The target was the head decoration protein from Bacillales.

Target sequence: MNLNTRKDTVVSGKEILRDSVGLKTVTVTLDYTAFTAGIIPAGTSLIFDTTTKKTRPFDKTKDAASNEQVSLLFRDIRIDTNDVQAVGLVGGYVKESKCPAILPEFKAKAKMLDIR

Starting nanobody (VHH) sequence, numbered sequentially: EVQLVESGGGLVQPGGSLRLSCAASGFTFSRYLMSWVRQAPGKGLEWIGRISKAGYAYYNPSLKSLVTISRDNSKNTLYLQMNSLRAEDTATYYCAREMAYFVFDPEYDLGNIDYWGQGTTVTVSS

Co-folded model of the target and the binder:
């Protein structure tokens, strides 16, 4: 893989929104053990994990049949050795091009999100 | 320089067991999620599973009953335990390091990988 230089820019939640109308958010606790240390970009697909009672990345292989709360991370969050309280977007109008890849399985569960 | 070195491959009889190891160096192992991936002869790459920093493993559903992934952060080592091996488990097995954000899908999880080991070959044969 070529040098993968990630832009070191804080991305606000407004950058992943097409419109502020219909915005609906929840507070989530990101499970630091479920992420490689570094910056988790806004728009990352998330799901509540009933085992840990914390929020982690959405996982098609585990979560396809889950009814747990899904969300998109609202802004860039740095995570390393501690859990982080963050904002999860559960409703609204999303610029898909500003997000990391979002799976069809996630979109099917995120019924209040218009992801285009 | 990041290095991932697999070992423990070899010839095993059907129904047998094998434990693969991956020695990691050149990065802070405990800060990364890690994966195992395999490639059978003439086939594409198949994601086996991933392990969190705390040791929670997530598996490809088709392989879940056959494998156990573990890690020892004090030894910078990733492990793959394989049981009840079948001829179709003959493959090269790769240790892999994952980037900070993911699409968690066997076909897409390979896109989260930024470093691969050289692989170790497992042959299951009578």
């Amino acid at each position: 893989m070529n040098l993968n230089t990630r832009k070191d820019t804080v991305v606000s939640g407004k950058e992943i929104l097409r419109d502020s109308v219909g915005l609906k958010t929840v507070t989530v606790t990101l499970d630091y053990t479920a992420f490689t240390a570094g910056i988790i970009p806004a728009g990352t697909s998330l799901i509540f994990d009933t085992t840990t009672k914390k929020t982690r990345p959405f996982d098609k292989t585990k979560d396809a049949a889950s009814n747990e709360q899904v969300s998109l991370l609202f802004r860039d969050i740095r995570i390393d050795t501690n859990d982080v309280q963050a904002v999860g977007l559960v409703g609204g109008y999303v610029k898909e091009s500003k997000c990391p890849a979002i799976l069809p399985e996630f979109k099917a569960k995120a019924k209040m999100l218009d992801i285009r | 320089e990041v290095q991932l070195v697999e070992s423990g491959g070899g010839l095993v009889q059907p129904g047998g067991s094998l434990r693969l190891s991956c020695a990691a160096s050149g990065f802070t192992f405990s800060r990364y999620l890690m994966s195992w991936v395999r490639q059978a002869p003439g086939k594409g790459l198949e994601w086996i599973g991933r392990i969190s920093k705390a040791g929670y493993a997530y598996y490809n559903p088709s392989l879940k009953s056959l494998v156990t992934i573990s890690r020892d952060n004090s030894k910078n080592t990733l492990y793959l335990q394989m049981n009840s091996l079948r001829a179709e488990d003959t493959a090269t097995y790769y240790c892999a390091r994952e980037m900070a954000y993911f699409v968690f899908d066997p076909e897409y999880d390979l896109g989260n990988i930024d470093y691969w080991g050289q692989g170790t070959t497992v042959t299951v044969s009578s």

All structures were computed, and every effect reported here reflects how a predicted interface scored, with nothing measured.

## Trial 1

The first trial combined Y32N in the binder's CDR1 with Y101W in CDR3. Binder Y32 had rested against target T36, and Y101 against target P41 and P100. Predicted affinity fell relative to the starting design. The variant could not be placed reliably on the target, so neither substitution could be singled out.

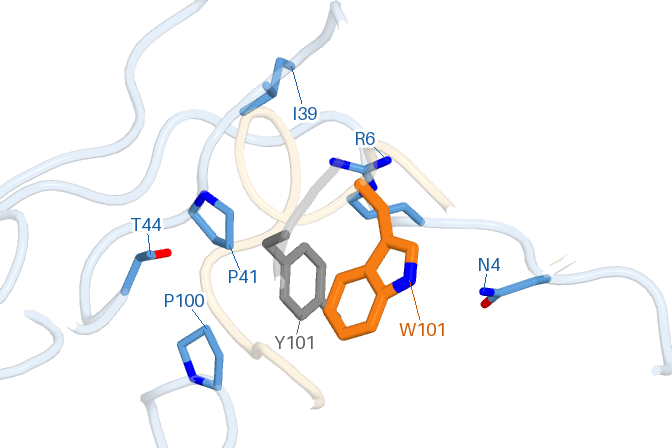
Y101W, overlaid on the earlier pose near target I39, P41 and P100, with the old side chain gray, the new one orange and target residues blue. These views use one predicted model apiece and draw its polar contacts as dashes; some don't hold up in repeat predictions, and the text doesn't count them.

## Trial 2

F104Y and Y108D both altered CDR3, where F104 had touched target F58 and D59 and Y108 had no consistent partner. The pair scored below the starting design. No dependable pose emerged, leaving it unclear whether the added hydroxyl or the new negative charge was responsible.

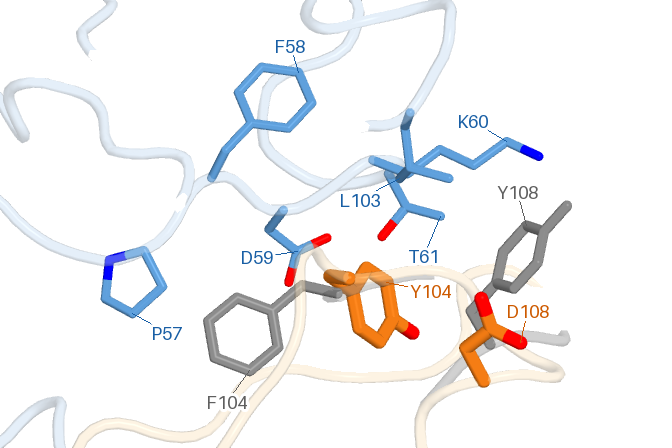
F104Y and Y108D, with target P57 through T61 and L103.

## Trial 3

K53R replaced a CDR2 lysine that lay against target Y32 and T33 and hydrogen-bonded to the backbone of target Y32, F35 and D80. Its main chain also bonded to that of T33. The predicted gain was large, and the variant became the running best.

Arginine retained all these contacts and added a salt bridge with target D80, although binder A100 lost its packing against target T36. The broad guanidinium group probably allowed it to serve the backbone carbonyls and the carboxylate at once.

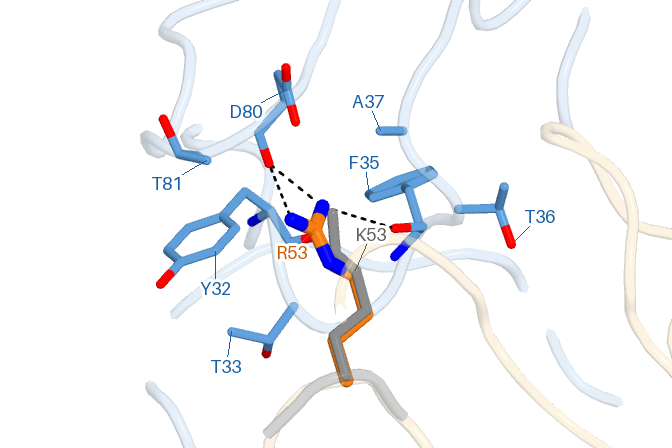
K53R among target Y32, T33, F35 and D80.

## Trial 4

R31G was paired with V103I. In CDR1, R31 had formed a salt bridge with target D80 and met target A37 through packing and a main-chain hydrogen bond; in CDR3, V103 had touched target A101 and L103. The result was a predicted loss. Glycine kept only the main-chain bond, and isoleucine merely grazed A101, so thinner contact at either site could have contributed.

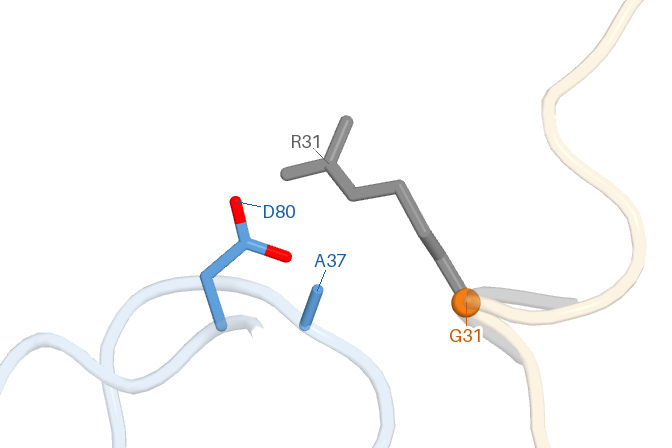
R31G beside target A37 and D80.

## Trial 5

V103I was next combined with R53Q, altering the valine against target A101 and L103 and the arginine that engaged target Y32, T33, F35 and D80. Predicted affinity fell sharply, and the complex could not be modelled with confidence. Glutamine is shorter than arginine and uncharged, making disruption of that network a plausible cause, though its effect was not isolated.

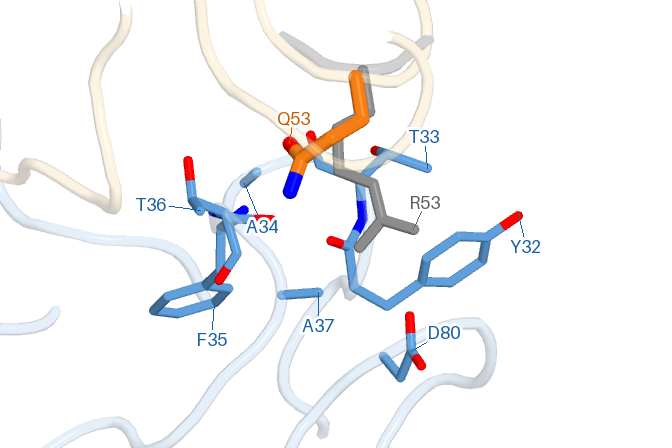
R53Q, overlaid on the earlier pose near target Y32, T33, F35 and D80.

## Trial 6

This trial introduced L33D in CDR1 and Y58L in CDR2. L33 had packed against target A34 and F35, with a backbone hydrogen bond to T36, while Y58 had leaned on target K62. The variant scored far below the running best and gave no reliable pose. Burying a charge at a nonpolar contact may have been costly, as may removing the tyrosine ring.

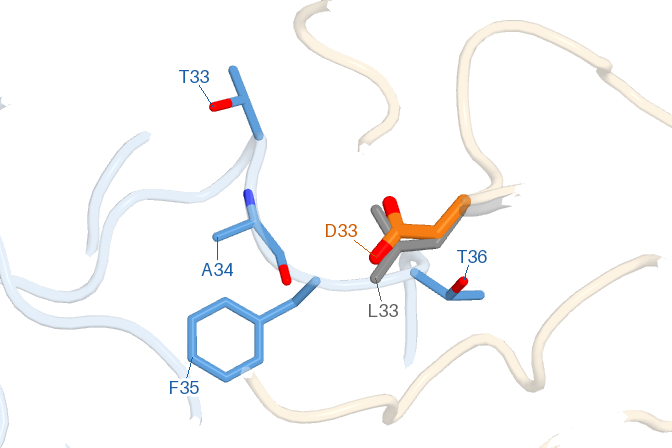
L33D, superimposed on the earlier pose beside target T33 through T36.

## Trial 7

F104R replaced a phenylalanine that, in the running best, touched target P57 and D59 and shared a main-chain hydrogen bond with target K60. Predicted affinity was essentially unchanged, and the substitution was not kept. The pose shifted: arginine brushed target E96, S97, C99 and A101, and binder A100 regained contact with target T36. The similar outcome may therefore reflect a different arrangement rather than interchangeable side chains.

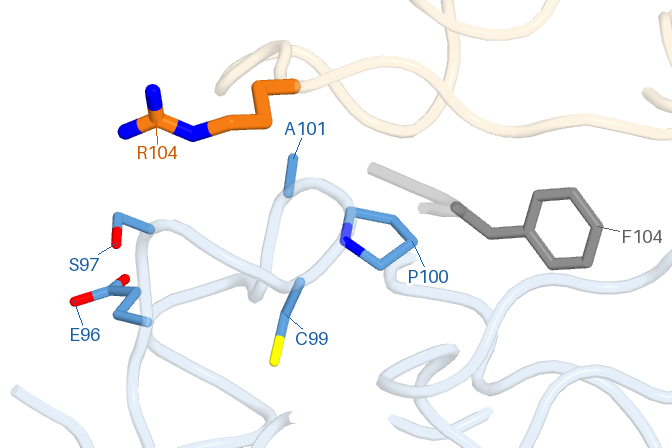
F104R, with the old binder overlaid on the new pose near target E96, S97, C99 and A101.

## Trial 8

A54G and V103G removed side chains that had contacted target T33 and target A101 and L103, respectively. Together they brought a predicted loss. G54 scarcely reached T33, while G103 made a main-chain hydrogen bond with target F58. Reduced packing or greater loop flexibility probably outweighed that bond.

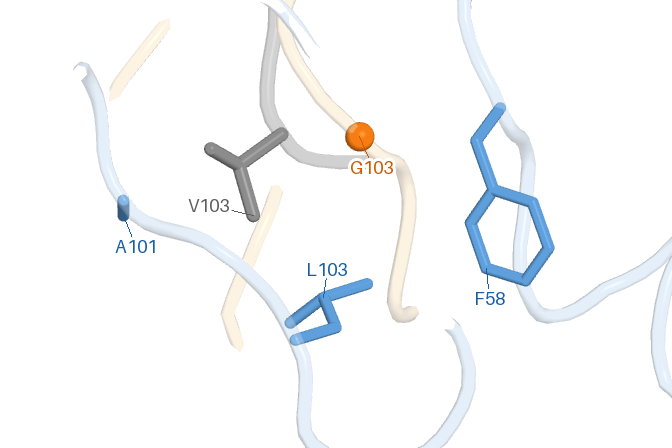
V103G with target F58, A101 and L103.

## Trial 9

R31L alone replaced the arginine that contacted target A37 and D80. Predicted affinity dropped. Leucine preserved the packing and main-chain bond with A37, and binder A100 picked up target T36, but the salt bridge to D80 was gone. This suggested that position 31 contributed through charge as well as bulk.

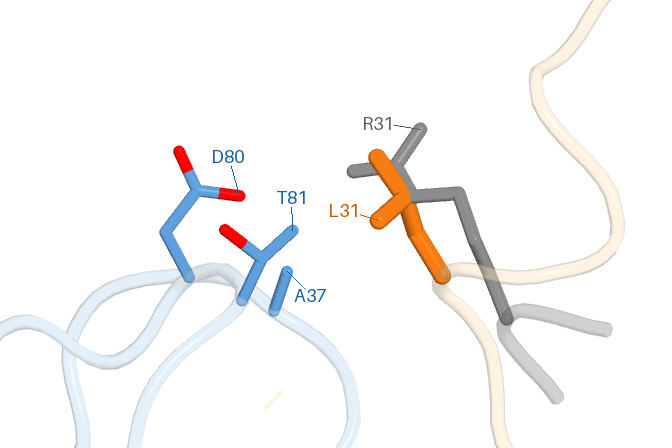
R31L near target A37, D80 and T81.

## Trial 10

Y56E changed a CDR2 tyrosine that had no persistent contact with the target. The variant scored above the running best and replaced it. Glutamate formed a salt bridge with target K62, which apparently outweighed any repulsion from nearby target D49.

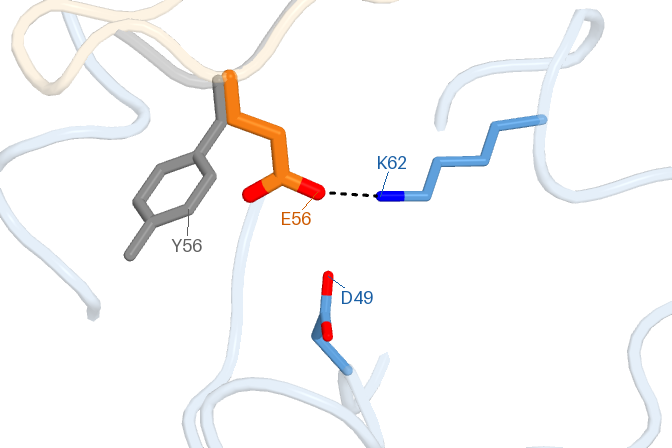
Y56E with target D49 and K62.

## Trial 11

R31L and L33F were made together in CDR1. R31 had engaged target A37 and D80, and L33 target A34, F35 and T36. A large predicted loss followed, with no trustworthy pose. Because R31L alone had cost less on the previous running best, phenylalanine may have added a penalty by crowding a site suited to leucine.

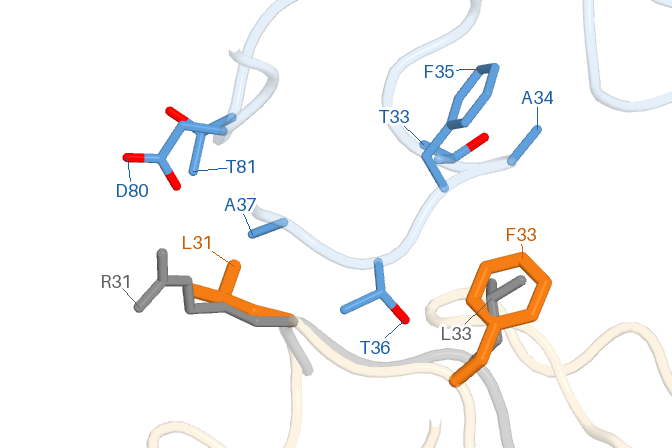
L33F and R31L alongside target T33 through A37 and D80.

## Trial 12

S52N in CDR2 accompanied M99G in CDR3. The serine had only skimmed target T33, and the methionine target T36. Predicted affinity rose, and both substitutions were carried forward.

N52 packed against T33, while G99 stayed at the margin of T36. Binder F102 gained contact with target I40, and binder Y58 lost contact with target R56 and D59. Asparagine's longer reach or a loop adjustment permitted by glycine could explain the result; the trial did not separate them.

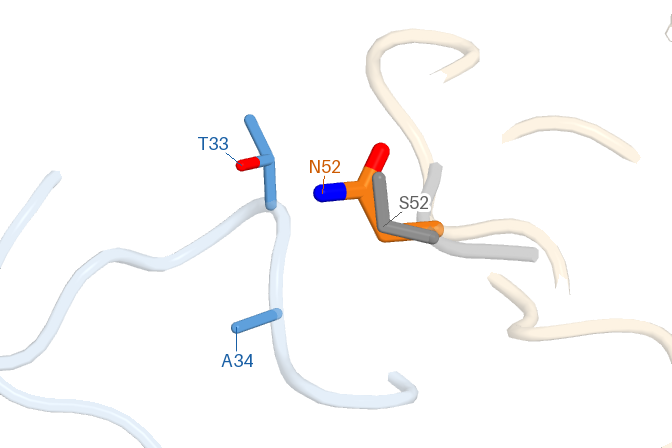
S52N beside target T33 and A34.

## Trial 13

F104I exchanged the aromatic residue that lay on target P57 and D59 and bonded to the main chain of target K60. It scored below the running best. Isoleucine retained only the D59 contact, suggesting that its shorter, branched shape covered this surface less well than a flat ring.

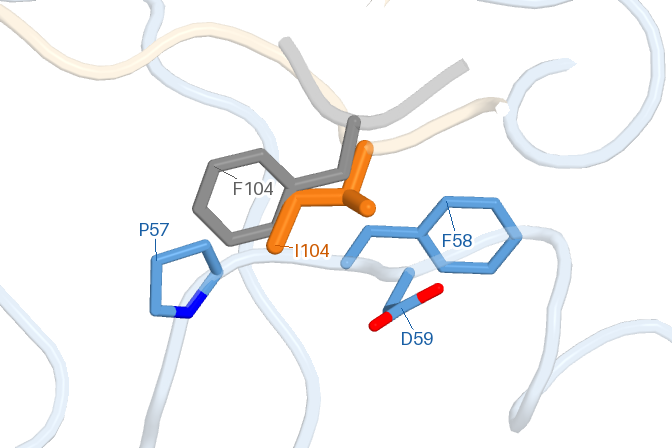
F104I with target P57, F58 and D59.

## Trial 14

R31I was tested with E98S. R31 had contacted target A37 and D80, while E98 in CDR3 had a backbone hydrogen bond to target T36. The combination gave a predicted loss.

The A37 and T36 contacts survived, but neither position 31 nor binder R53 now formed a salt bridge with D80, and binder F102 lost target I40. Binder G99 gained a backbone bond to T36, and Y108 reached target A101. Lost charge pairing at D80 was a likely contributor, consistent with R31L.

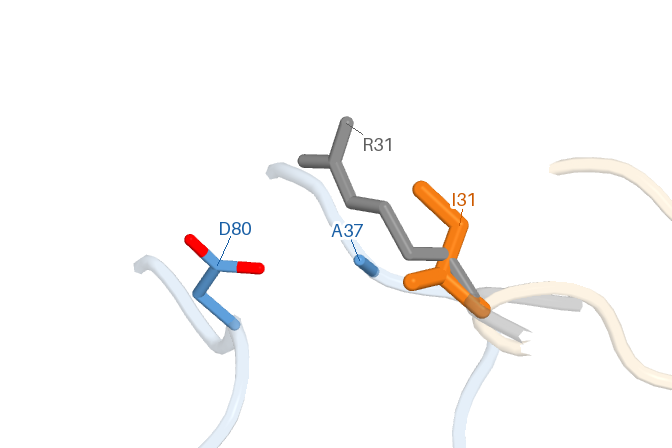
R31I next to target A37 and D80.

## Trial 15

R53H replaced the arginine linking the binder to target Y32, T33, F35 and D80. Predicted affinity fell steeply, and the binder's placement became uncertain. Histidine, shorter and mostly neutral, probably could not span the backbone groups that both lysine and arginine had reached.

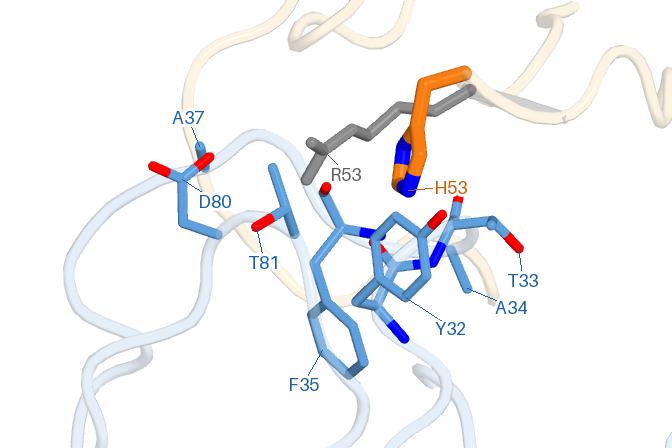
R53H, overlaid on the earlier pose among target Y32, T33, F35 and D80.

## Trial 16

E98D shortened the residue that made a backbone hydrogen bond to target T36. The variant scored below the running best. That bond persisted, but binder F102 lost target I40 and binder F104 lost target P57. Since charge was conserved, glutamate's length may have helped hold CDR3 in shape.

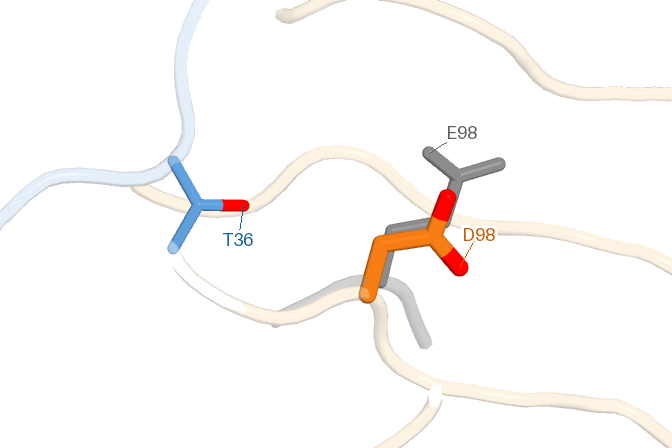
E98D beside target T36.

## Trial 17

A100Q and D109A both lay in CDR3. A100 had lightly touched target T36, I39 and P41, whereas D109 had no stable target contact. The pair produced a predicted gain and was kept.

Glutamine hydrogen-bonded to the backbone of target A37 and I39 and packed against G38. A109 still had no steady partner, and binder R50 lost its salt bridge with target D59. The new hydrogen bonds offered a plausible explanation, although an indirect effect of D109A could not be excluded.

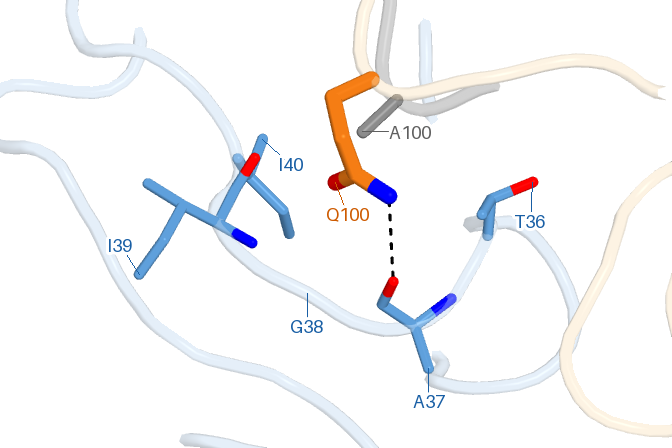
A100Q along target T36 through I40.

## The best design

The best design carried S52N, K53R, Y56E, M99G, A100Q and D109A. It scored far above the starting design, and its interface was predicted with confidence.

Final sequence: EVQLVESGGGLVQPGGSLRLSCAASGFTFSRYLMSWVRQAPGKGLEWIGRINRAGEAYYNPSLKSLVTISRDNSKNTLYLQMNSLRAEDTATYYCAREGQYFVFDPEYALGNIDYWGQGTTVTVSS

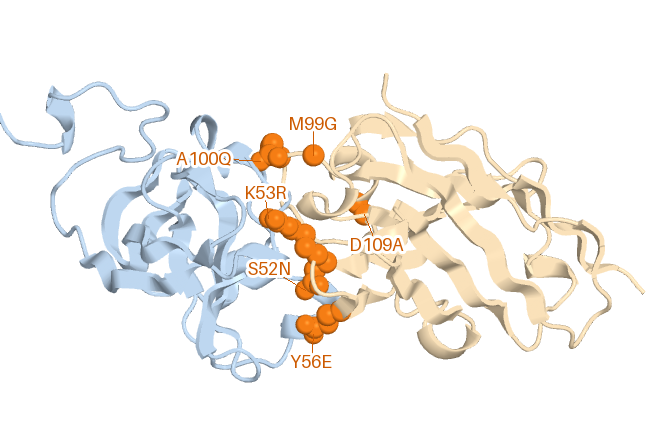
The whole final complex, with the target pale blue, the binder pale orange and side chains differing from the start shown as orange spheres.

## What the predictions favored

The clearest preference was for arginine at binder position 53, where it bonded to the target backbone at Y32, F35 and D80 and paired with the D80 carboxylate. Arginine was also favored at 31, addressing the same acid, and glutamate at 56, opposite target K62. Asparagine at 52 and glutamine at 100 extended contact to target T33 and the A37 to I39 segment, though each arrived with a second substitution.

Nonpolar binder residues supplied much of the remaining modelled interface: L33 against target A34 to T36, V103 against A101 and L103, and F104 against P57 and D59. Binder F102, never varied, touched a broad target patch including F35, I40 and P57, with glutamate at 98 apparently supporting its loop.

The predictions argued against shorter, neutral residues at 53, uncharged ones at 31, aspartate at 98 and isoleucine at 104. On the weaker evidence of paired substitutions, they also disfavored acidic or aromatic residues at 33 and glycine at the packing positions 54 and 103.